Interviewer: The target is UPF0235 protein C3F15_03840, from Acidobacteriota.

Target sequence: MAVADGVQLQLRVKPGGRADRLVGPHDGALKLEVRAAPERGRANEAVIRLLAGVLGVGRSQVAVIAGTTGRDKVVSVSGLSAVDVARRLEAEGIPAAARG

Starting minibinder: HVTLEELNEAANKLLSEGLSGEEAINAFFEVFEEALLEATQQGIQSVDEAFEIYQQFMDEQAQRLGEEEFEKIFDKLSDDFWDEYYERLEASQ

All structures and binding effects here are computed rather than measured.

The first variant combines I44D, F74L and L89Y. The binder's I44, in helix 3, rests against target R40 and R42; in helix 4, F74 grazes target K14 and G16, and L89 grazes target E39. Do these changes impair binding?

Designer: No, predicted binding is left intact. D44 has no stable partner, L74 meets target R18, and Y89 brushes target T69. Losses and gains may cancel. The starting design remains the template.

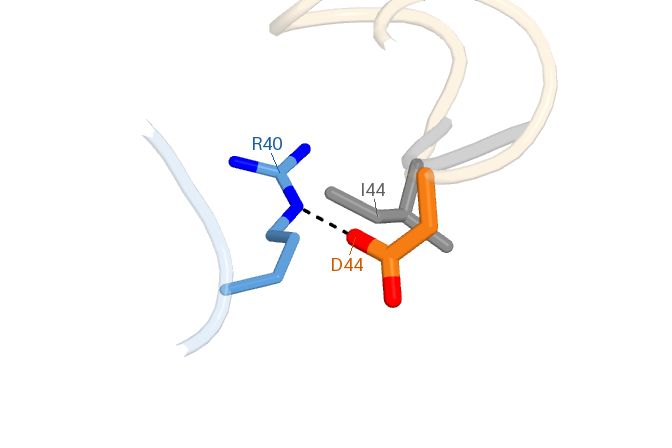
I44D near target R40, with the old binder overlaid on the new pose, the old side chain gray, the new orange and target residues blue. In every panel, a dashed line is a polar contact in that particular model; some don't hold up in repeat predictions, and the text doesn't count them.

Interviewer: In helix 2, T40 hydrogen-bonds to target E39. Would T40E be an affinity-maturing change?

Designer: No, predicted affinity stays flat. E40 still touches E39 despite their like charges, suggesting the hydrogen bond matters little. T40 stays.

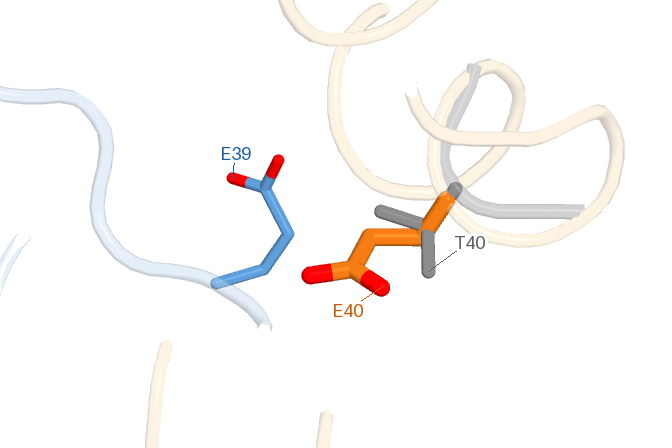
T40E beside target E39, with the old binder overlaid on the new pose.

Interviewer: D75, in helix 4, forms a salt bridge with target K14. What's D75Y likely to do to binding?

Designer: The prediction is enhanced binding. Tyrosine lies against target R18 and E33, hydrogen-bonding to E33 and the R18 backbone, which probably outweighs the lost bridge. This variant becomes the template.

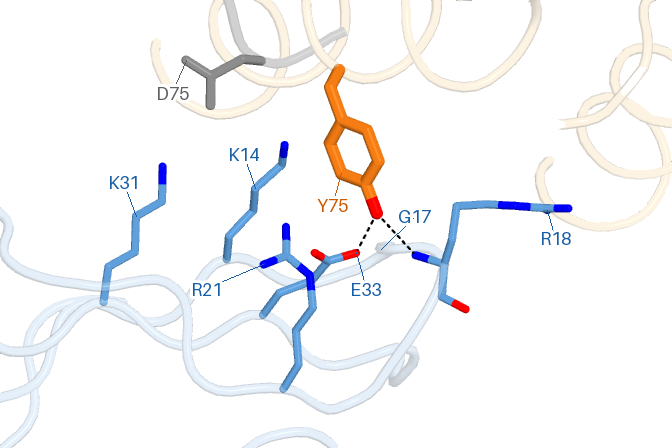
D75Y among target K14, R18 and E33.

Interviewer: Along that helix, D79 pairs with target K14 and K31. Real talk, is D79L bad news?

Designer: Yes, modelled binding suffers, so D79 stays. Leucine touches K14 but cannot balance either lysine's charge, a likely cause. The binder's Y75 also loses its hold on target E33.

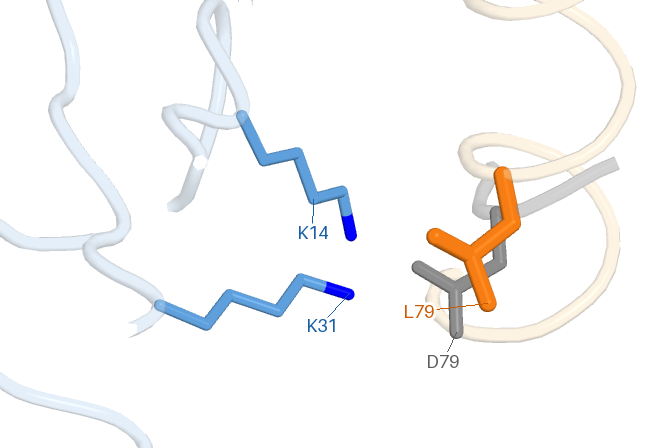
D79L with target K14 and K31.

Interviewer: E67, also in helix 4, makes a salt bridge to target R18. Would E67W help or hurt the interaction?

Designer: Hurt, by the prediction. Tryptophan only skims R18, apparently a poor substitute for the charge pair, even though binder Q55 gains a hydrogen bond to that arginine.

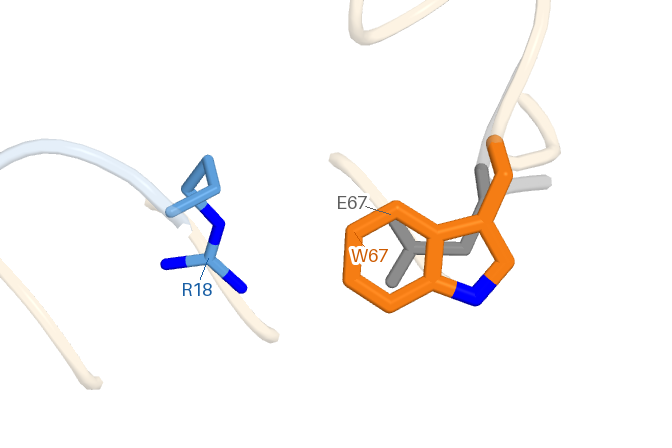
E67W beside target R18.

Interviewer: Binder Y75 engages target R18 and E33. If you tried Y75W, what would you anticipate?

Designer: A decline in computed binding. Tryptophan instead contacts target V23 and makes a backbone hydrogen bond with target K14, which loses its bridge to binder D79. The site seems to suit tyrosine's shape and hydroxyl rather than just any aromatic ring.

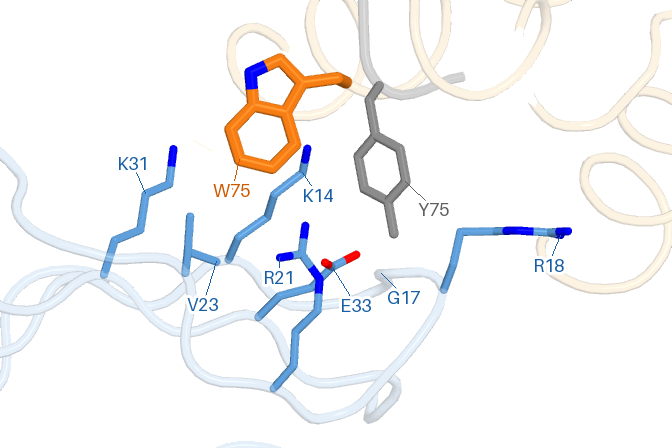
Y75W among target K14, R18, V23 and E33.

Interviewer: Binder A62, in helix 3, grazes target R18; F70, in helix 4, leans on it; and D79 bridges target K14 and K31. Do A62V, F70L and D79N together impair binding?

Designer: Yes, predicted binding is impaired. V62 and L70 hardly reach R18, N79 has just a hydrogen bond to K14, and binder Y75 loses contacts. The missing charge would fit the D79L result, but these changes can't be separated.

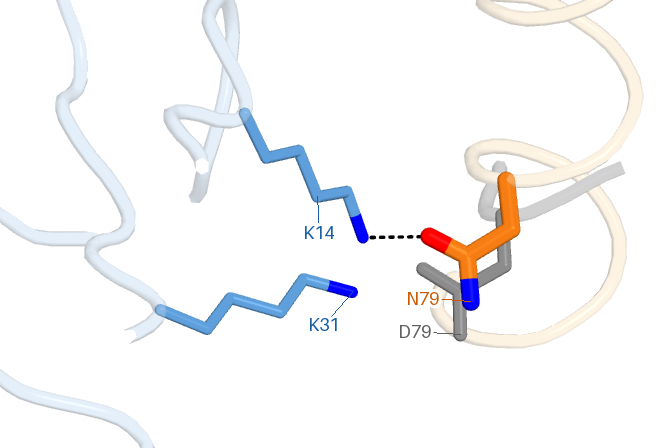
D79N with target K14 and K31.

Interviewer: F51, in helix 3, nestles against target loop residues G16, A36, A37 and P38. Would F51N mature affinity?

Designer: No, it erodes predicted affinity. Asparagine hydrogen-bonds to the backbone of target R35 but keeps only A37 of those partners. This largely nonpolar patch probably needs a broad hydrophobic cover.

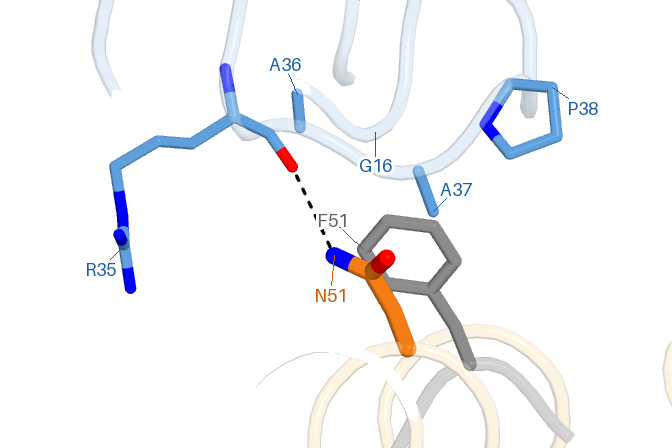
F51N against target G16 and R35 through P38.

Interviewer: Binder A62 scarcely reaches target R18. What's A62F likely to do?

Designer: Diminish binding, in the model. The ring does reach R18, but binder F74 and Y75 stop resting against that arginine, so it may displace more useful contacts.

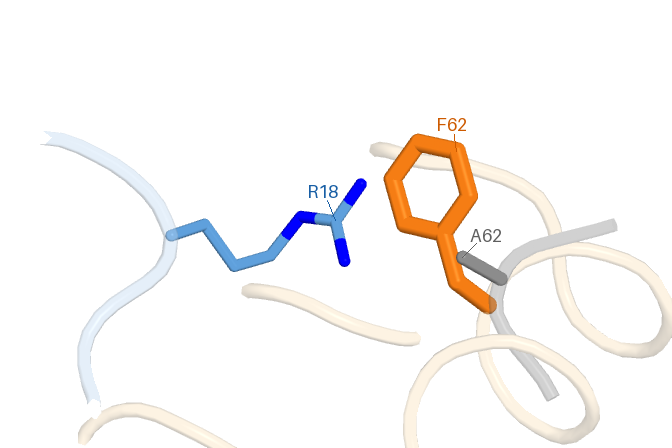
A62F beside target R18.

Interviewer: Back to binder F51, over target G16 and A36 through P38. Is F51I bad news?

Designer: Yes, binding is expected to suffer. Isoleucine retains only A37 and P38, and as with F51N, binder Y75 loses contacts. Hydrophobicity without the ring's reach appears insufficient.

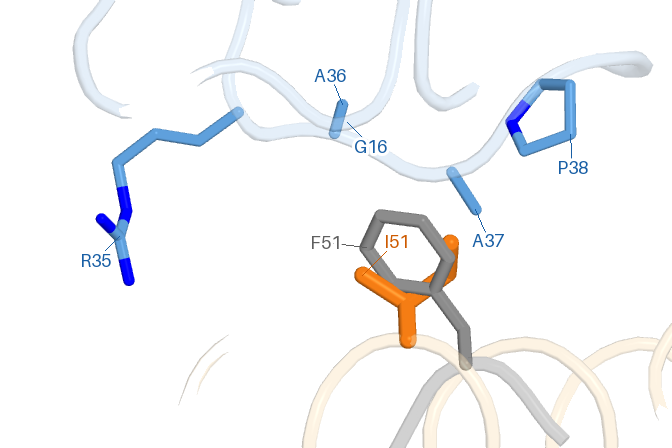
F51I against target G16 and R35 through P38.

Interviewer: Y54, in helix 3, lies against target G16 and hydrogen-bonds to its backbone. Would Y54T help or hurt?

Designer: Hurt, and the predicted loss is large. Threonine makes no lasting contact, and binder F74, Y75 and W82 each lose some packing. Glycine leaves its backbone accessible, but threonine is presumably too short to get there.

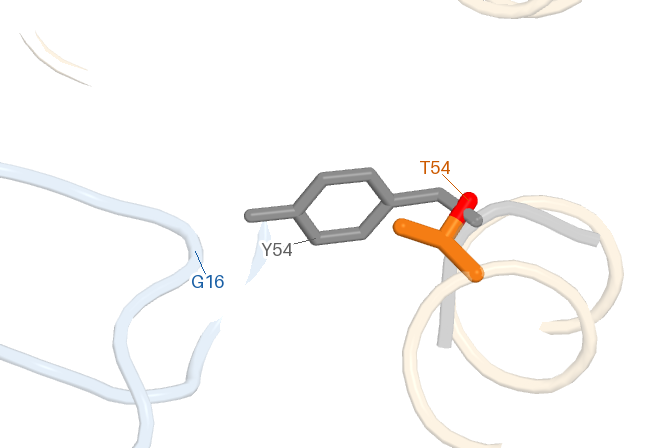
Y54T near target G16.

Interviewer: Binder F70 leans on target R18. What would you anticipate from F70D?

Designer: Essentially no change in predicted binding. Aspartate forms a salt bridge with R18, apparently an even trade, since arginine can partner either a ring or an acid. The template keeps F70.

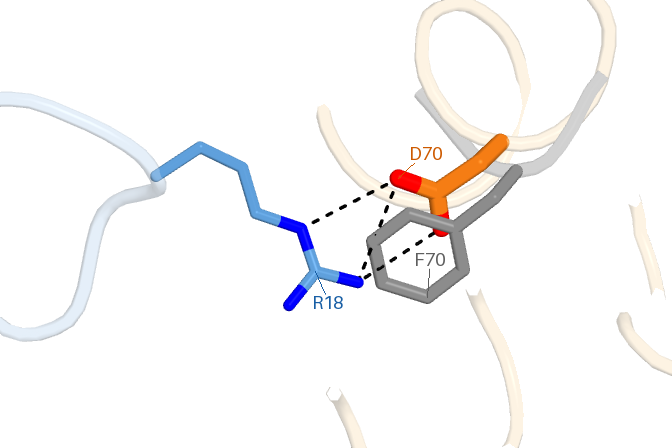
F70D beside target R18.

Interviewer: Y86, in helix 4, touches target P15 and R71. Does Y86W impair binding?

Designer: No, modelled binding holds. Tryptophan keeps R71 and exchanges P15 for target P38 and G70. Either ring seems to cover this loop surface adequately, and Y86 stays.

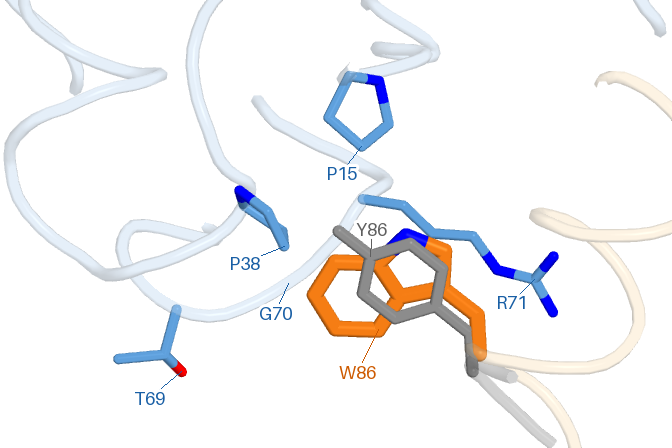
Y86W among target P15, P38, G70 and R71.

Interviewer: D80, in the same helix, has no consistent target partner. Would D80E count as affinity-maturing?

Designer: No, computed affinity stays flat. Glutamate finds no partner either and preserves the charge, which probably explains it. The change isn't carried forward.

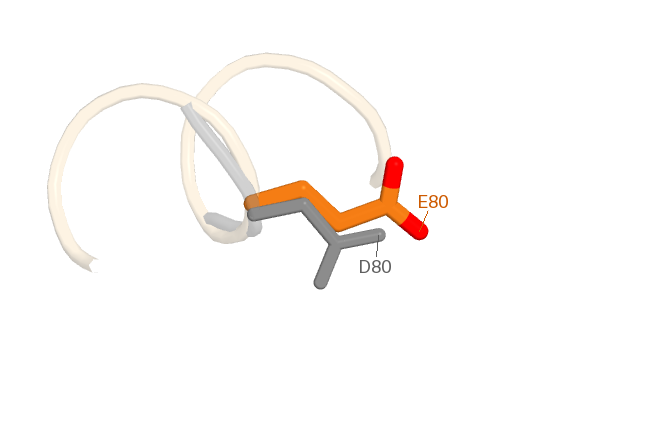
D80E, with no target residue close enough to draw.

Interviewer: Binder Y54 meets target G16 through both packing and a hydrogen bond. What's Y54F likely to do?

Designer: Diminish predicted binding, though less than Y54T. The ring still touches G16, but the bond disappears with the hydroxyl. Together, the two variants suggest that ring and hydroxyl each contribute.

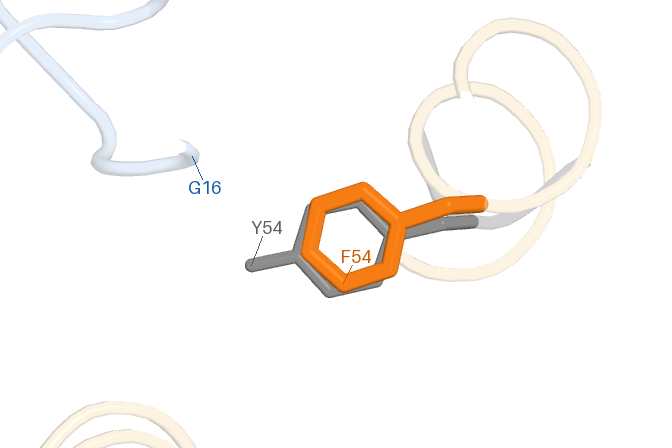
Y54F near target G16.

Interviewer: In helix 3 of the template, I44 touches target E39, V47 touches target P38, and F51 covers the patch around it. Is combining I44V, V47R and F51L bad news?

Designer: Yes, predicted binding suffers greatly. The binder can't be placed reliably, so there are no contacts to interpret. A charge beside P38 and the loss of the F51 ring are both plausible causes, but neither is isolated.

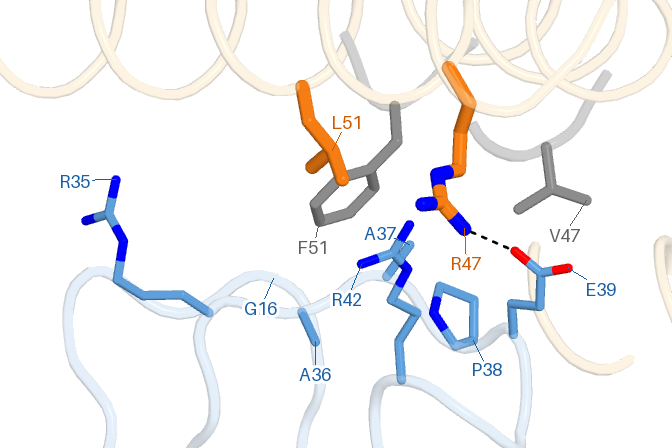
F51L and V47R with target G16, R35 through E39, and R42.

Interviewer: D48, in helix 3, forms a salt bridge with target R42. Would D48Y help or hurt?

Designer: Help, according to the prediction. Tyrosine spreads across target A37, E39 and R42 and hydrogen-bonds to E39, while binder E90 gains a bridge to target R71. As at position 75, packing plus hydrogen bonding seems to beat the charge pair. D48Y joins D75Y in the template.

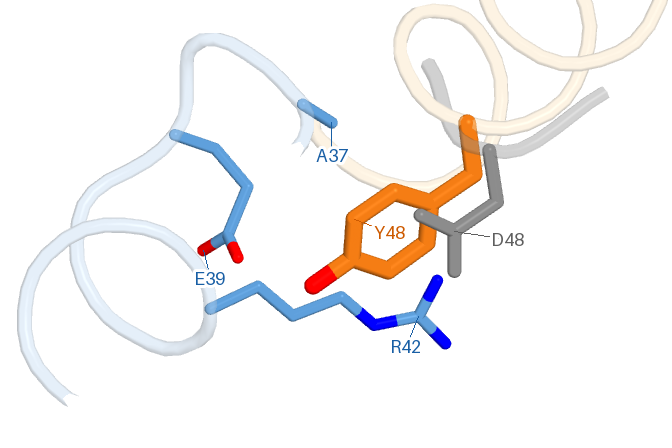
D48Y with target A37, E39 and R42.

Interviewer: Binder F70 still rests on target R18. If you tried F70M, what would you expect?

Designer: Essentially the same computed binding. Methionine also lies against R18, suggesting the ring is dispensable here. The template is unchanged.

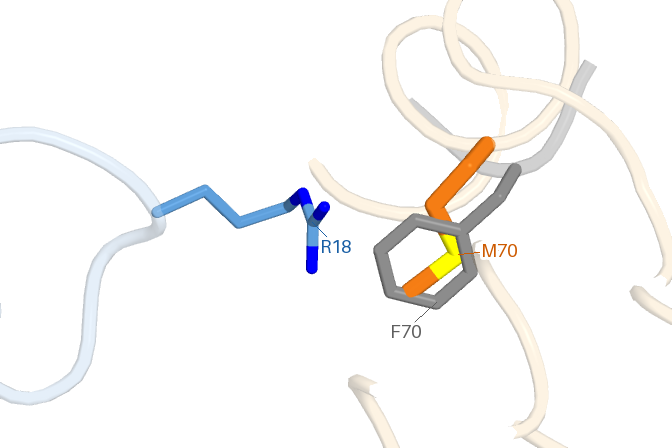
F70M beside target R18.

Interviewer: Binder I44 touches target E39, F70 contacts target R18, and E87, in helix 4, grazes target R71. Do I44P, F70M and E87D together impair binding?

Designer: No, they improve predicted binding, and all three are kept. P44 still touches E39, M70 only brushes R18, and D87 forms a salt bridge with R71. That bridge may help, although binder D59 loses its own to R18. F70M alone is neutral, but no single change can take the credit.

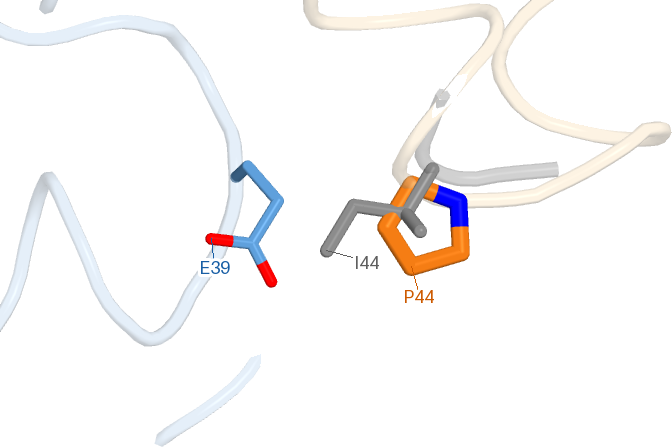
I44P beside target E39.

Interviewer: Which design comes out best overall?

Designer: The one carrying I44P, D48Y, F70M, D75Y and E87D. It is predicted to bind far better than the start, with a confidently modelled interface.

Final sequence: HVTLEELNEAANKLLSEGLSGEEAINAFFEVFEEALLEATQQGPQSVYEAFEIYQQFMDEQAQRLGEEEMEKIFYKLSDDFWDEYYDRLEASQ

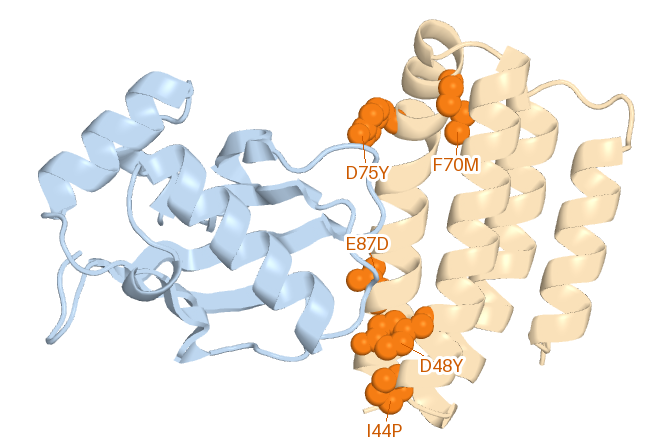
The final complex, with the target pale blue, the binder pale orange and side chains that differ from the start as orange spheres.

Interviewer: What does this target want from a binder?

Designer: The predictions favor aromatic side chains against its loops and acids facing its basic residues, mainly from helices 3 and 4. Binder position 51 prefers phenylalanine over target G16 and A36 through P38. Positions 48, 54 and 75 prefer tyrosine, which both packs and hydrogen-bonds, at target E39, G16, and R18 with E33, respectively. Binder W82 also covers target K14 through G16 and P38, though no variant tests it.

Among the binder's acids, the predictions favor keeping E67 for target R18 and D79 for target K14 and K31, while D83, D87 and E90 surround target R71. Binder positions 40, 70, 80 and 86 tolerate the single changes tried. They argue against shrinking binder F51 or Y54, removing the Y54 hydroxyl, neutralizing E67 or D79, and placing phenylalanine at 62 or tryptophan at 75.